# Substitutions in a minibinder against an SMI1 / KNR4 family protein

Our target was an SMI1 / KNR4 family protein from Lachnospiraceae.

Target sequence: MGNTKLGFMNVPNGDVIAFDMKESEINPSVVYLSHDDGEGHGYILGKDFNTYLEQLLLVGACGNADWQMLPFCLDAQSGIVSDCENAKEYRKLIGLQI

Starting minibinder sequence: LSLKLTKKNKKYYKKVLKKIAKGFLKRYKKFKLPSKEFDKAYKNFMSKIENDPNISLKDLLKLLTKLAKDFIKAYNEDKKNN

Folding the sequences together gives this model.
């Protein structure tokens, strides 16, 4: 029995953002995959794709350097948390109001 | 929290959403996942995000979610045939 991950976005450092098809092939969660099983490997970014999109945009929607969303996760299961302190500071830095 | 399109946010959000759609396209081509449904969804999403000044953010998210579903469907169909 193996995990089924379907990558859809490359991170510049070689990591991948992927669908985790294990629980659902129709509405999978979005997860972060580290290329060397390092920090953040297996972290849930969103419980489904729509949630991932909304939270990604609410943290201020990153440029090339901001692809990695791990600083905005409280733990491996929280997903991106747009109300976390890092997200509040990031929005303040870039002038995004929500 | 709610998403609001302002002049500043609109450019930012469109850039991110297009990047994700192009990510789907890159993987779709790499895996050689032929799908008329994906092709149509991709064309529609890109046309709307680039050419429809009245498109709402809510509608863009809906179109991108459709593209994601069609990408997943194409992958699942290819998996059955291999």
């Amino acid at each position: 029995m193996g995990n089924t991950k379907l990558g859809f976005m490359n991170v510049p450092n070689g990591d991948v953002i992927a669908f985790d098809m294990k629980e659902s092939e129709i509405n999978p969660s979005v997860v972060y995959l580290s290329h060397d099983d390092g920090e953040g490997h297996g972290y849930i970014l969103g419980k489904d794709f729509n949630t991932y999109l909304e939270q990604l945009l609410l943290v201020g929607a990153c440029g090339n350097a901001d692809w990695q969303m791990l600083p905005f996760c409280l733990d491996a299961q929280s997903g991106i948390v747009s109300d976390c302190e890092n997200a509040k500071e990031y929005r303040k830095l870039i002038g995004l109001q929500i | 929290l709610s998403l609001k399109l302002t002049k500043k946010n609109k450019k930012y959000y469109k850039k991110v959403l297009k990047k994700i759609a192009k990510g789907f396209l890159k993987r779709y081509k790499k895996f050689k996942l032929p799908s008329k449904e994906f092709d149509k969804a991709y064309k529609n999403f890109m046309s709307k995000i680039e050419n429809d000044p009245n498109i709402s953010l809510k509608d863009l998210l809906k179109l991108l979610t459709k593209l994601a579903k069609d990408f997943i469907k194409a992958y699942n169909e290819d998996k059955k045939n291999n």

Every structure here was a computed model of the complex, and every outcome a prediction rather than a measurement.

## F24V

We began in the binder's first helix with F24V. The phenylalanine had rested against the target's F8, F19 and F49. The substitution was predicted to be tolerated, and we kept the starting design. Valine touched only F8, adding a hydrogen bond between their backbones, so a smaller nonpolar residue apparently sufficed.

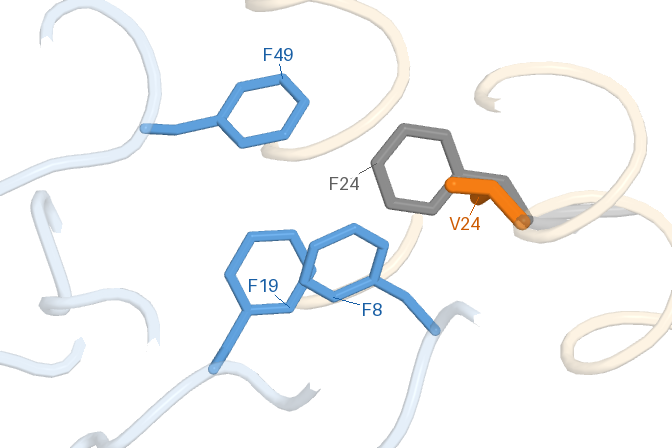
F24V beside target F8, F19 and F49, with the old side chain gray, the new one orange and target residues blue. In every panel, a dashed line is a polar contact in that particular model; the text goes by what most predictions agree on, which may be fewer bonds.

## L1V

Next, L1V shortened the binder's first residue, a loop leucine lying against target L58 and I98. This was predicted to be harmless, though it was not carried forward. Valine kept I98 and let go of L58, suggesting that this contact was dispensable.

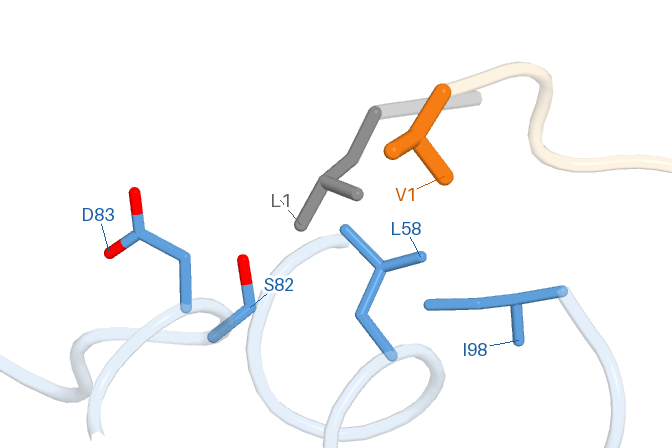
L1V with target L58, S82, D83 and I98.

## A68G

In the binder's third helix, A68G removed a methyl group that touched target F49. The design ranked higher and became the best design so far.

Glycine hardly reached F49, but binder T65 gained a hydrogen bond to target N50, while binder L61 and Y13 picked up target E54 and G60, respectively. Some packing elsewhere was lost. Glycine usually costs a helix stability, but here the extra room may have let the helix settle better against the target.

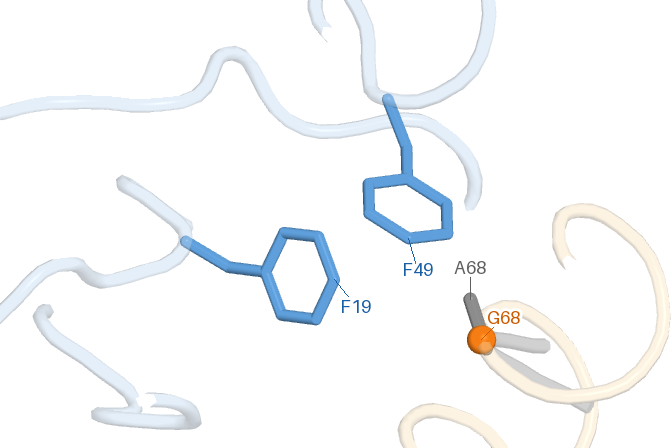
A68G with target F19 and F49.

## L64I

With G68 in place, L64I changed a third-helix leucine that leaned on target F49 and L53. The predicted effect was negative. Isoleucine held L53 but lost F49, and more distant hydrogen bonds to the backbone of target L57 and Q97 disappeared. Isoleucine branches closer to the backbone, and that shape probably fitted less well.

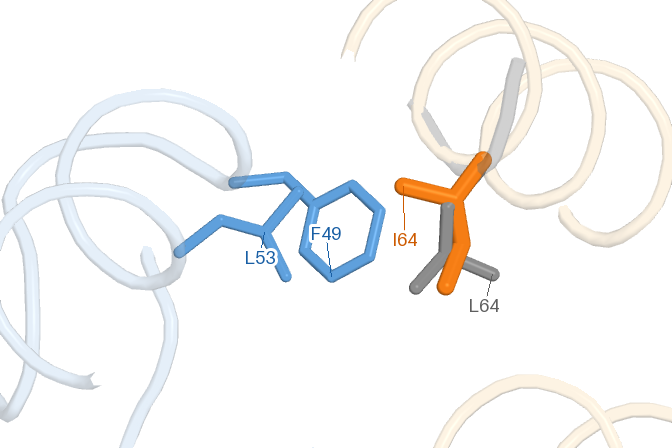
L64I with target F49 and L53.

## R27H and F71Q

This design paired R27H in the first helix with F71Q in the third. The arginine had touched target G7 and F8 and hydrogen-bonded to N10; the phenylalanine had covered target L6 and F19. The pair was predicted to be tolerated and was not kept.

Histidine preserved the arginine's contacts and added a hydrogen bond to the G7 backbone, while glutamine retained only L6. A gain might have offset a loss, or both substitutions might have mattered little.

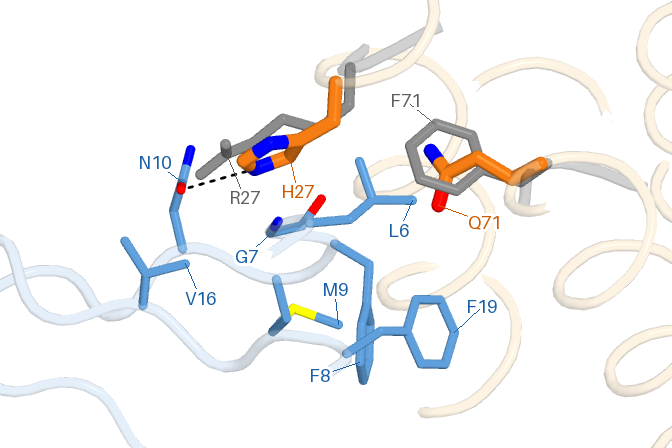
R27H and F71Q among target residues including L6, G7, F8, N10 and F19.

## L1E and G68A

Here L1E put a charge where the binder's leucine met target L58, and G68A restored alanine where glycine had grazed target F49. The design ranked lower. Glutamate scarcely reached L58, and alanine pressed on F49 again. Undoing the helpful glycine was a plausible cause, though the glutamate's share could not be separated.

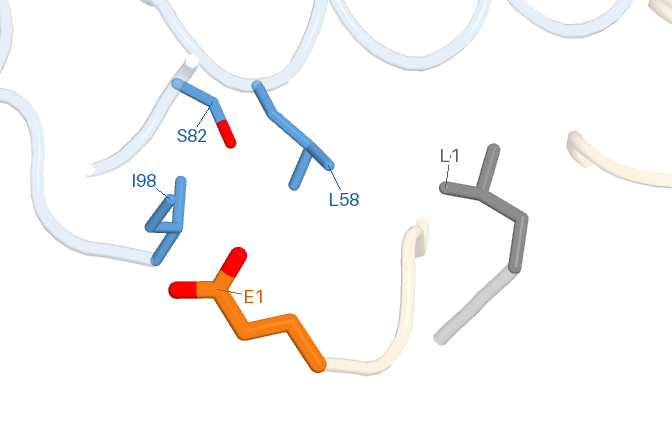
L1E with target L58, S82 and I98, the old binder superimposed on the new pose.

## Y13F and R27S

Both Y13F and R27S lay in the first helix. The tyrosine had contacted target L57, G60, A61 and L96 and hydrogen-bonded to the L57 backbone; the arginine had engaged target G7, F8 and N10. Together the substitutions were predicted to be harmless, leaving the best design so far unchanged.

Phenylalanine kept the packing without the hydrogen bond, suggesting that the ring mattered more than the hydroxyl. Serine traded the arginine's contacts for a hydrogen bond to the G7 backbone.

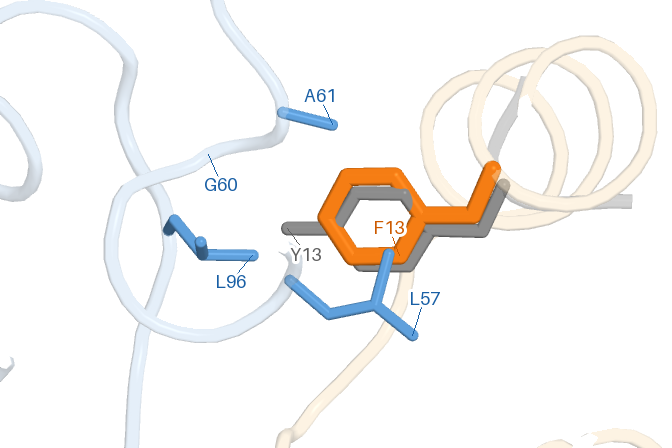
Y13F with target L57, G60, A61 and L96.

## R27K

R27K exchanged one positive side chain for another beside target G7, F8 and N10. It was predicted to be harmful. Lysine kept the same partners, including the N10 hydrogen bond, so the local contacts did not explain the result. Farther off, binder K4 and Y12 lost hydrogen bonds to the target's backbone, possibly reflecting a shifted pose.

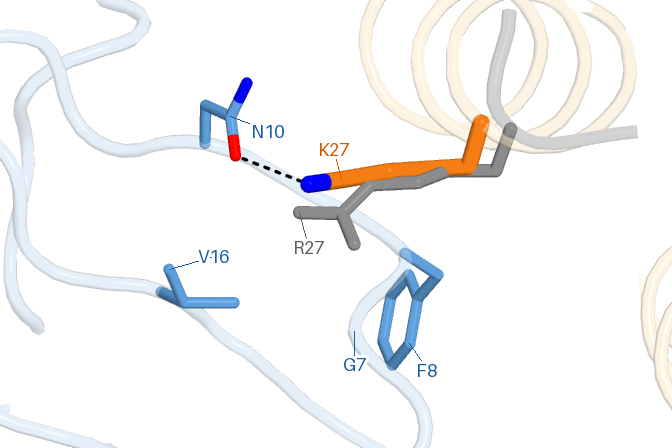
R27K with target G7, F8, N10 and V16.

## L3S and Y13T

Then came L3S, at a loop leucine touching target L58 and I98, and Y13T, at the tyrosine spanning target L57, G60, A61 and L96. The predicted effect was negative. Serine made no lasting contact, threonine only brushed target L57, and binder K4 lost its backbone hydrogen bond with target Q97. Small polar residues probably left this hydrophobic patch poorly covered, although neither could be blamed individually.

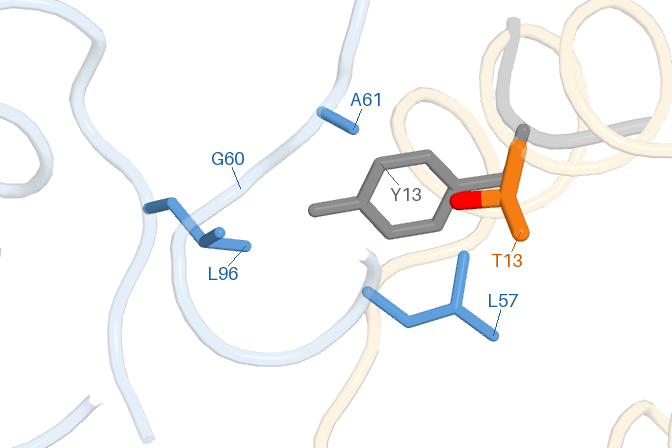
Y13T with target L57, G60, A61 and L96.

## F24K and N76A

F24K replaced the ring facing target F8, F19 and F49, while N76A replaced a third-helix asparagine hydrogen-bonded to the backbone of target E25. The pair was predicted to be severely damaging.

The binder could not be placed reliably, so we had no new contacts to read. Burying a charge among aromatic rings is costly, which made lysine the likelier culprit, but the alanine could have contributed.

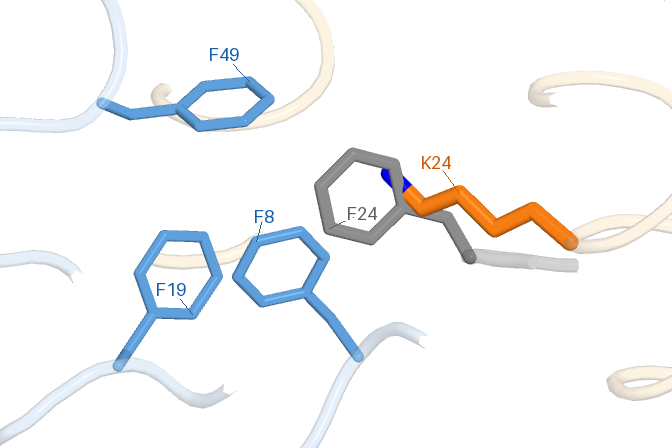
F24K with target F8, F19 and F49, the variant superimposed on the earlier design's pose.

## L61M

In the third helix, L61M altered a leucine seated against target L53, E54 and L57. This design ranked lower. Methionine retained L53 and E54 but lost target L57, whose backbone also lost its hydrogen bond from binder Y13. Leucine's branched tip may have filled this spot better than a slender, flexible chain.

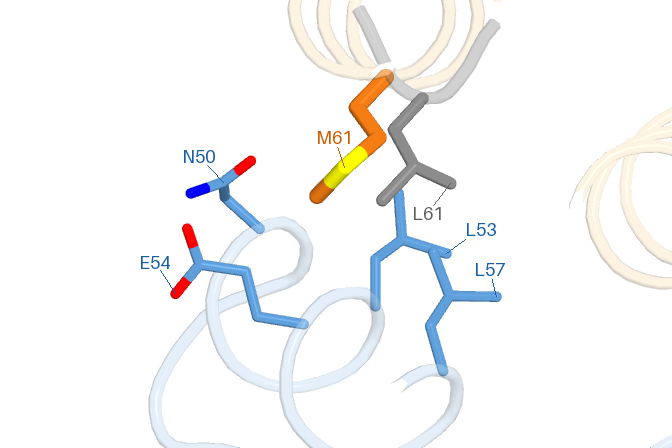
L61M with target N50, L53, E54 and L57.

## L5K

Back in the binder's opening loop, L5K replaced a leucine in marginal contact with target L96. It was predicted to be tolerated, but was not adopted. Lysine found no stable partner, and binder Y12 took over from Y13 in hydrogen-bonding to the backbone of target L57. Position 5 seemed peripheral enough to accept a charge.

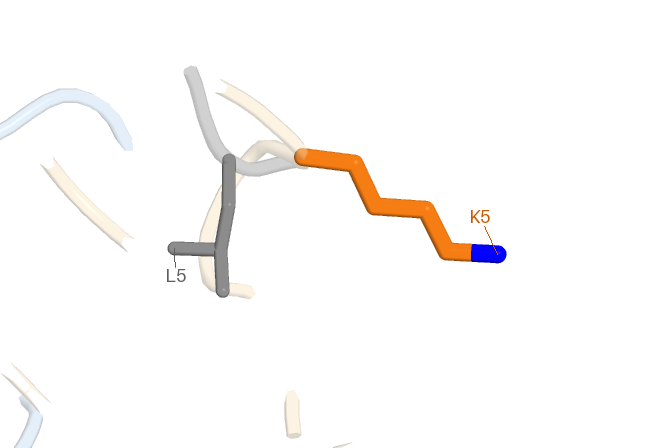
L5K, with the old binder superimposed on the new pose and no target residue near enough to draw.

## F24Y

F24Y added a hydroxyl to the binder ring that met target F8, F19 and F49. The design ranked far lower. Tyrosine kept F8 and F19 but lost F49, and binder I72 came away from target M21.

Valine had also lost F49 without penalty, so that loss alone was a poor explanation. More likely, this nonpolar site could not accommodate the hydroxyl's polarity or added length.

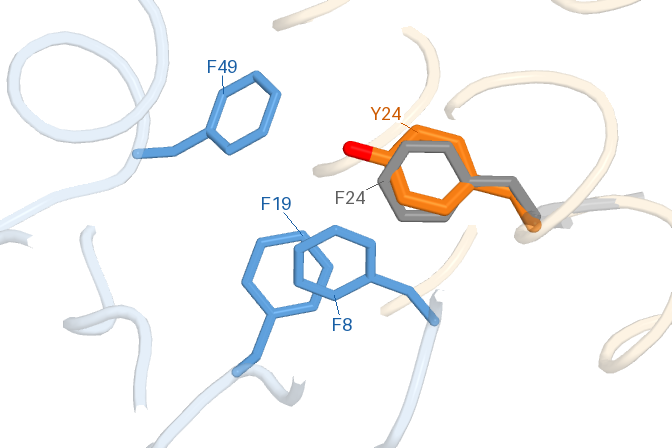
F24Y with target F8, F19 and F49.

## S2N and N76I

S2N changed a loop serine that skimmed target I98, and N76I changed the asparagine bonded to the backbone of target E25. The predicted effect was neutral, and neither was kept. The new asparagine remained at the fringe of I98, while isoleucine lay against E25 without a hydrogen bond. That bond therefore appeared optional.

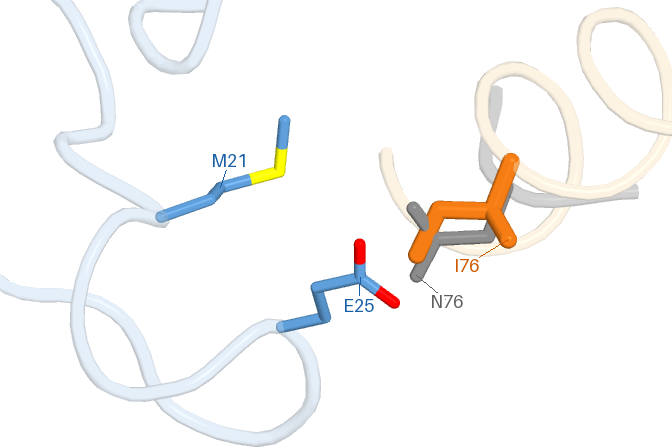
N76I with target M21 and E25.

## L17N and L57I

This design combined L17N in the binder's first helix with L57I in its third. Both leucines had made only glancing contact with the target's own L57. The pair was predicted to be very harmful.

Asparagine had no persistent target contact, isoleucine stayed marginal, and binder Y13 lost target G60 and A61. The small changes at the substituted sites hardly explained so large a drop. Perhaps one or both leucines supported the binder's own fold.

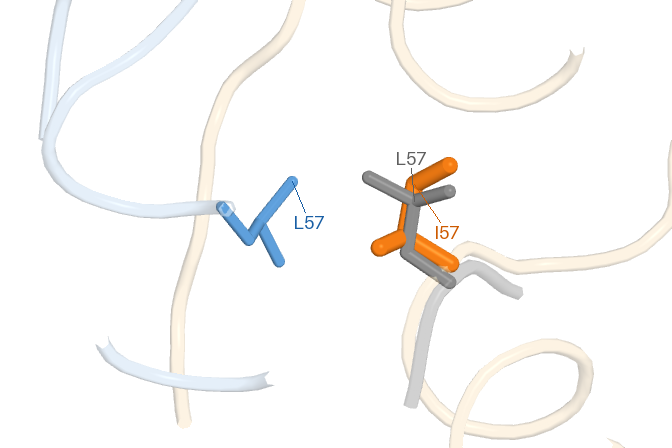
The binder's L57I beside the target's L57.

## R27Q and I72V

R27Q removed the charge next to target G7, F8 and N10, and I72V trimmed a third-helix isoleucine touching target F19, M21 and P28. The pair was predicted to be advantageous, and both joined A68G in the best design so far.

Glutamine gave up F8 and N10 but touched G7 and hydrogen-bonded to its backbone. Valine kept F19 and P28, while binder K19 and I20 gained target M9 and F8, respectively. The smaller side chains may have let the helices sit more snugly, though the credit belonged to the pair.

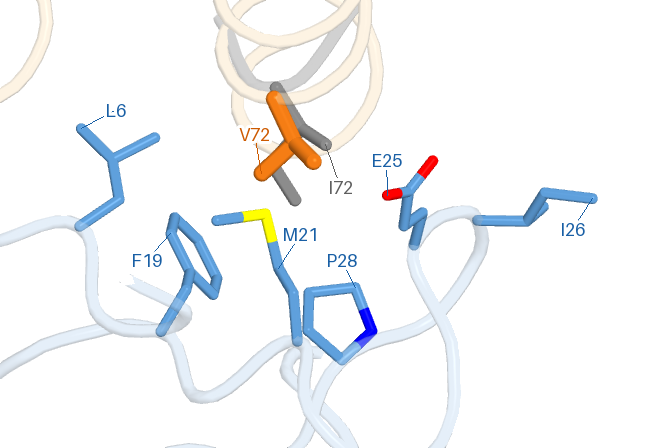
I72V among target residues including F19, M21 and P28.

## L64I and Y75W

On that new background, L64I came with Y75W, also in the third helix. The leucine had contacted target F49 and L53, and the tyrosine target L6 and M21. The predicted effect was strongly negative.

Tryptophan kept the tyrosine's partners, but isoleucine barely reached F49 and L53, and the binder's opening loop lost contacts with target L96, Q97 and I98. L64I had been unfavorable alone and probably contributed again; the larger ring might have added to the cost.

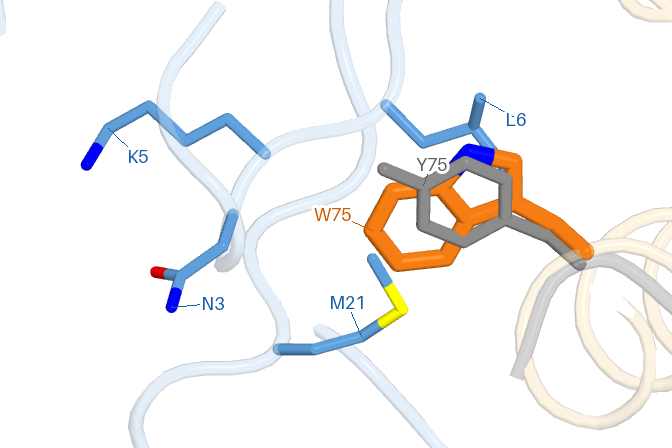
Y75W with target N3, K5, L6 and M21.

## A68G, R27Q and I72V together

The best design overall carried A68G, R27Q and I72V. It ranked far higher than the starting design, and its interface was predicted with confidence.

Final sequence: LSLKLTKKNKKYYKKVLKKIAKGFLKQYKKFKLPSKEFDKAYKNFMSKIENDPNISLKDLLKLLTKLGKDFVKAYNEDKKNN

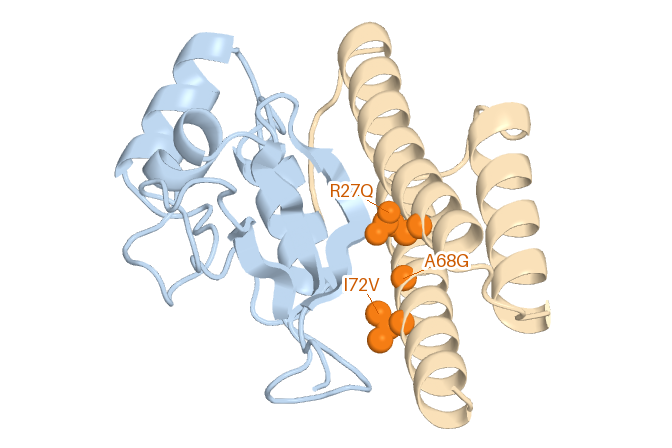
The final complex, with the target pale blue, the binder pale orange and the side chains that differ from the start as orange spheres.

So what did this target want? The predictions favored broad hydrophobic coverage. Binder L3 and an aromatic ring at position 13 covered the patch around target L57, L58 and A61. Binder I20 and a nonpolar residue at 24, phenylalanine or valine, faced the target's aromatic cluster. Leucine was preferred at binder positions 61 and 64, against target L53 and its neighbors.

They also favored glycine at binder position 68, near target F49, and valine at 72 together with glutamine at 27, which reached the target's G7 backbone. Binder positions 2, 5 and 76 appeared more forgiving.

The predictions argued against tyrosine at binder position 24, and probably a charge there, as well as lysine at 27, methionine at 61 and isoleucine at 64. They likewise disfavored small polar residues at 3 and 13 together, and L17N combined with L57I. Across these models, a chemically similar residue was no guarantee of a similar fit.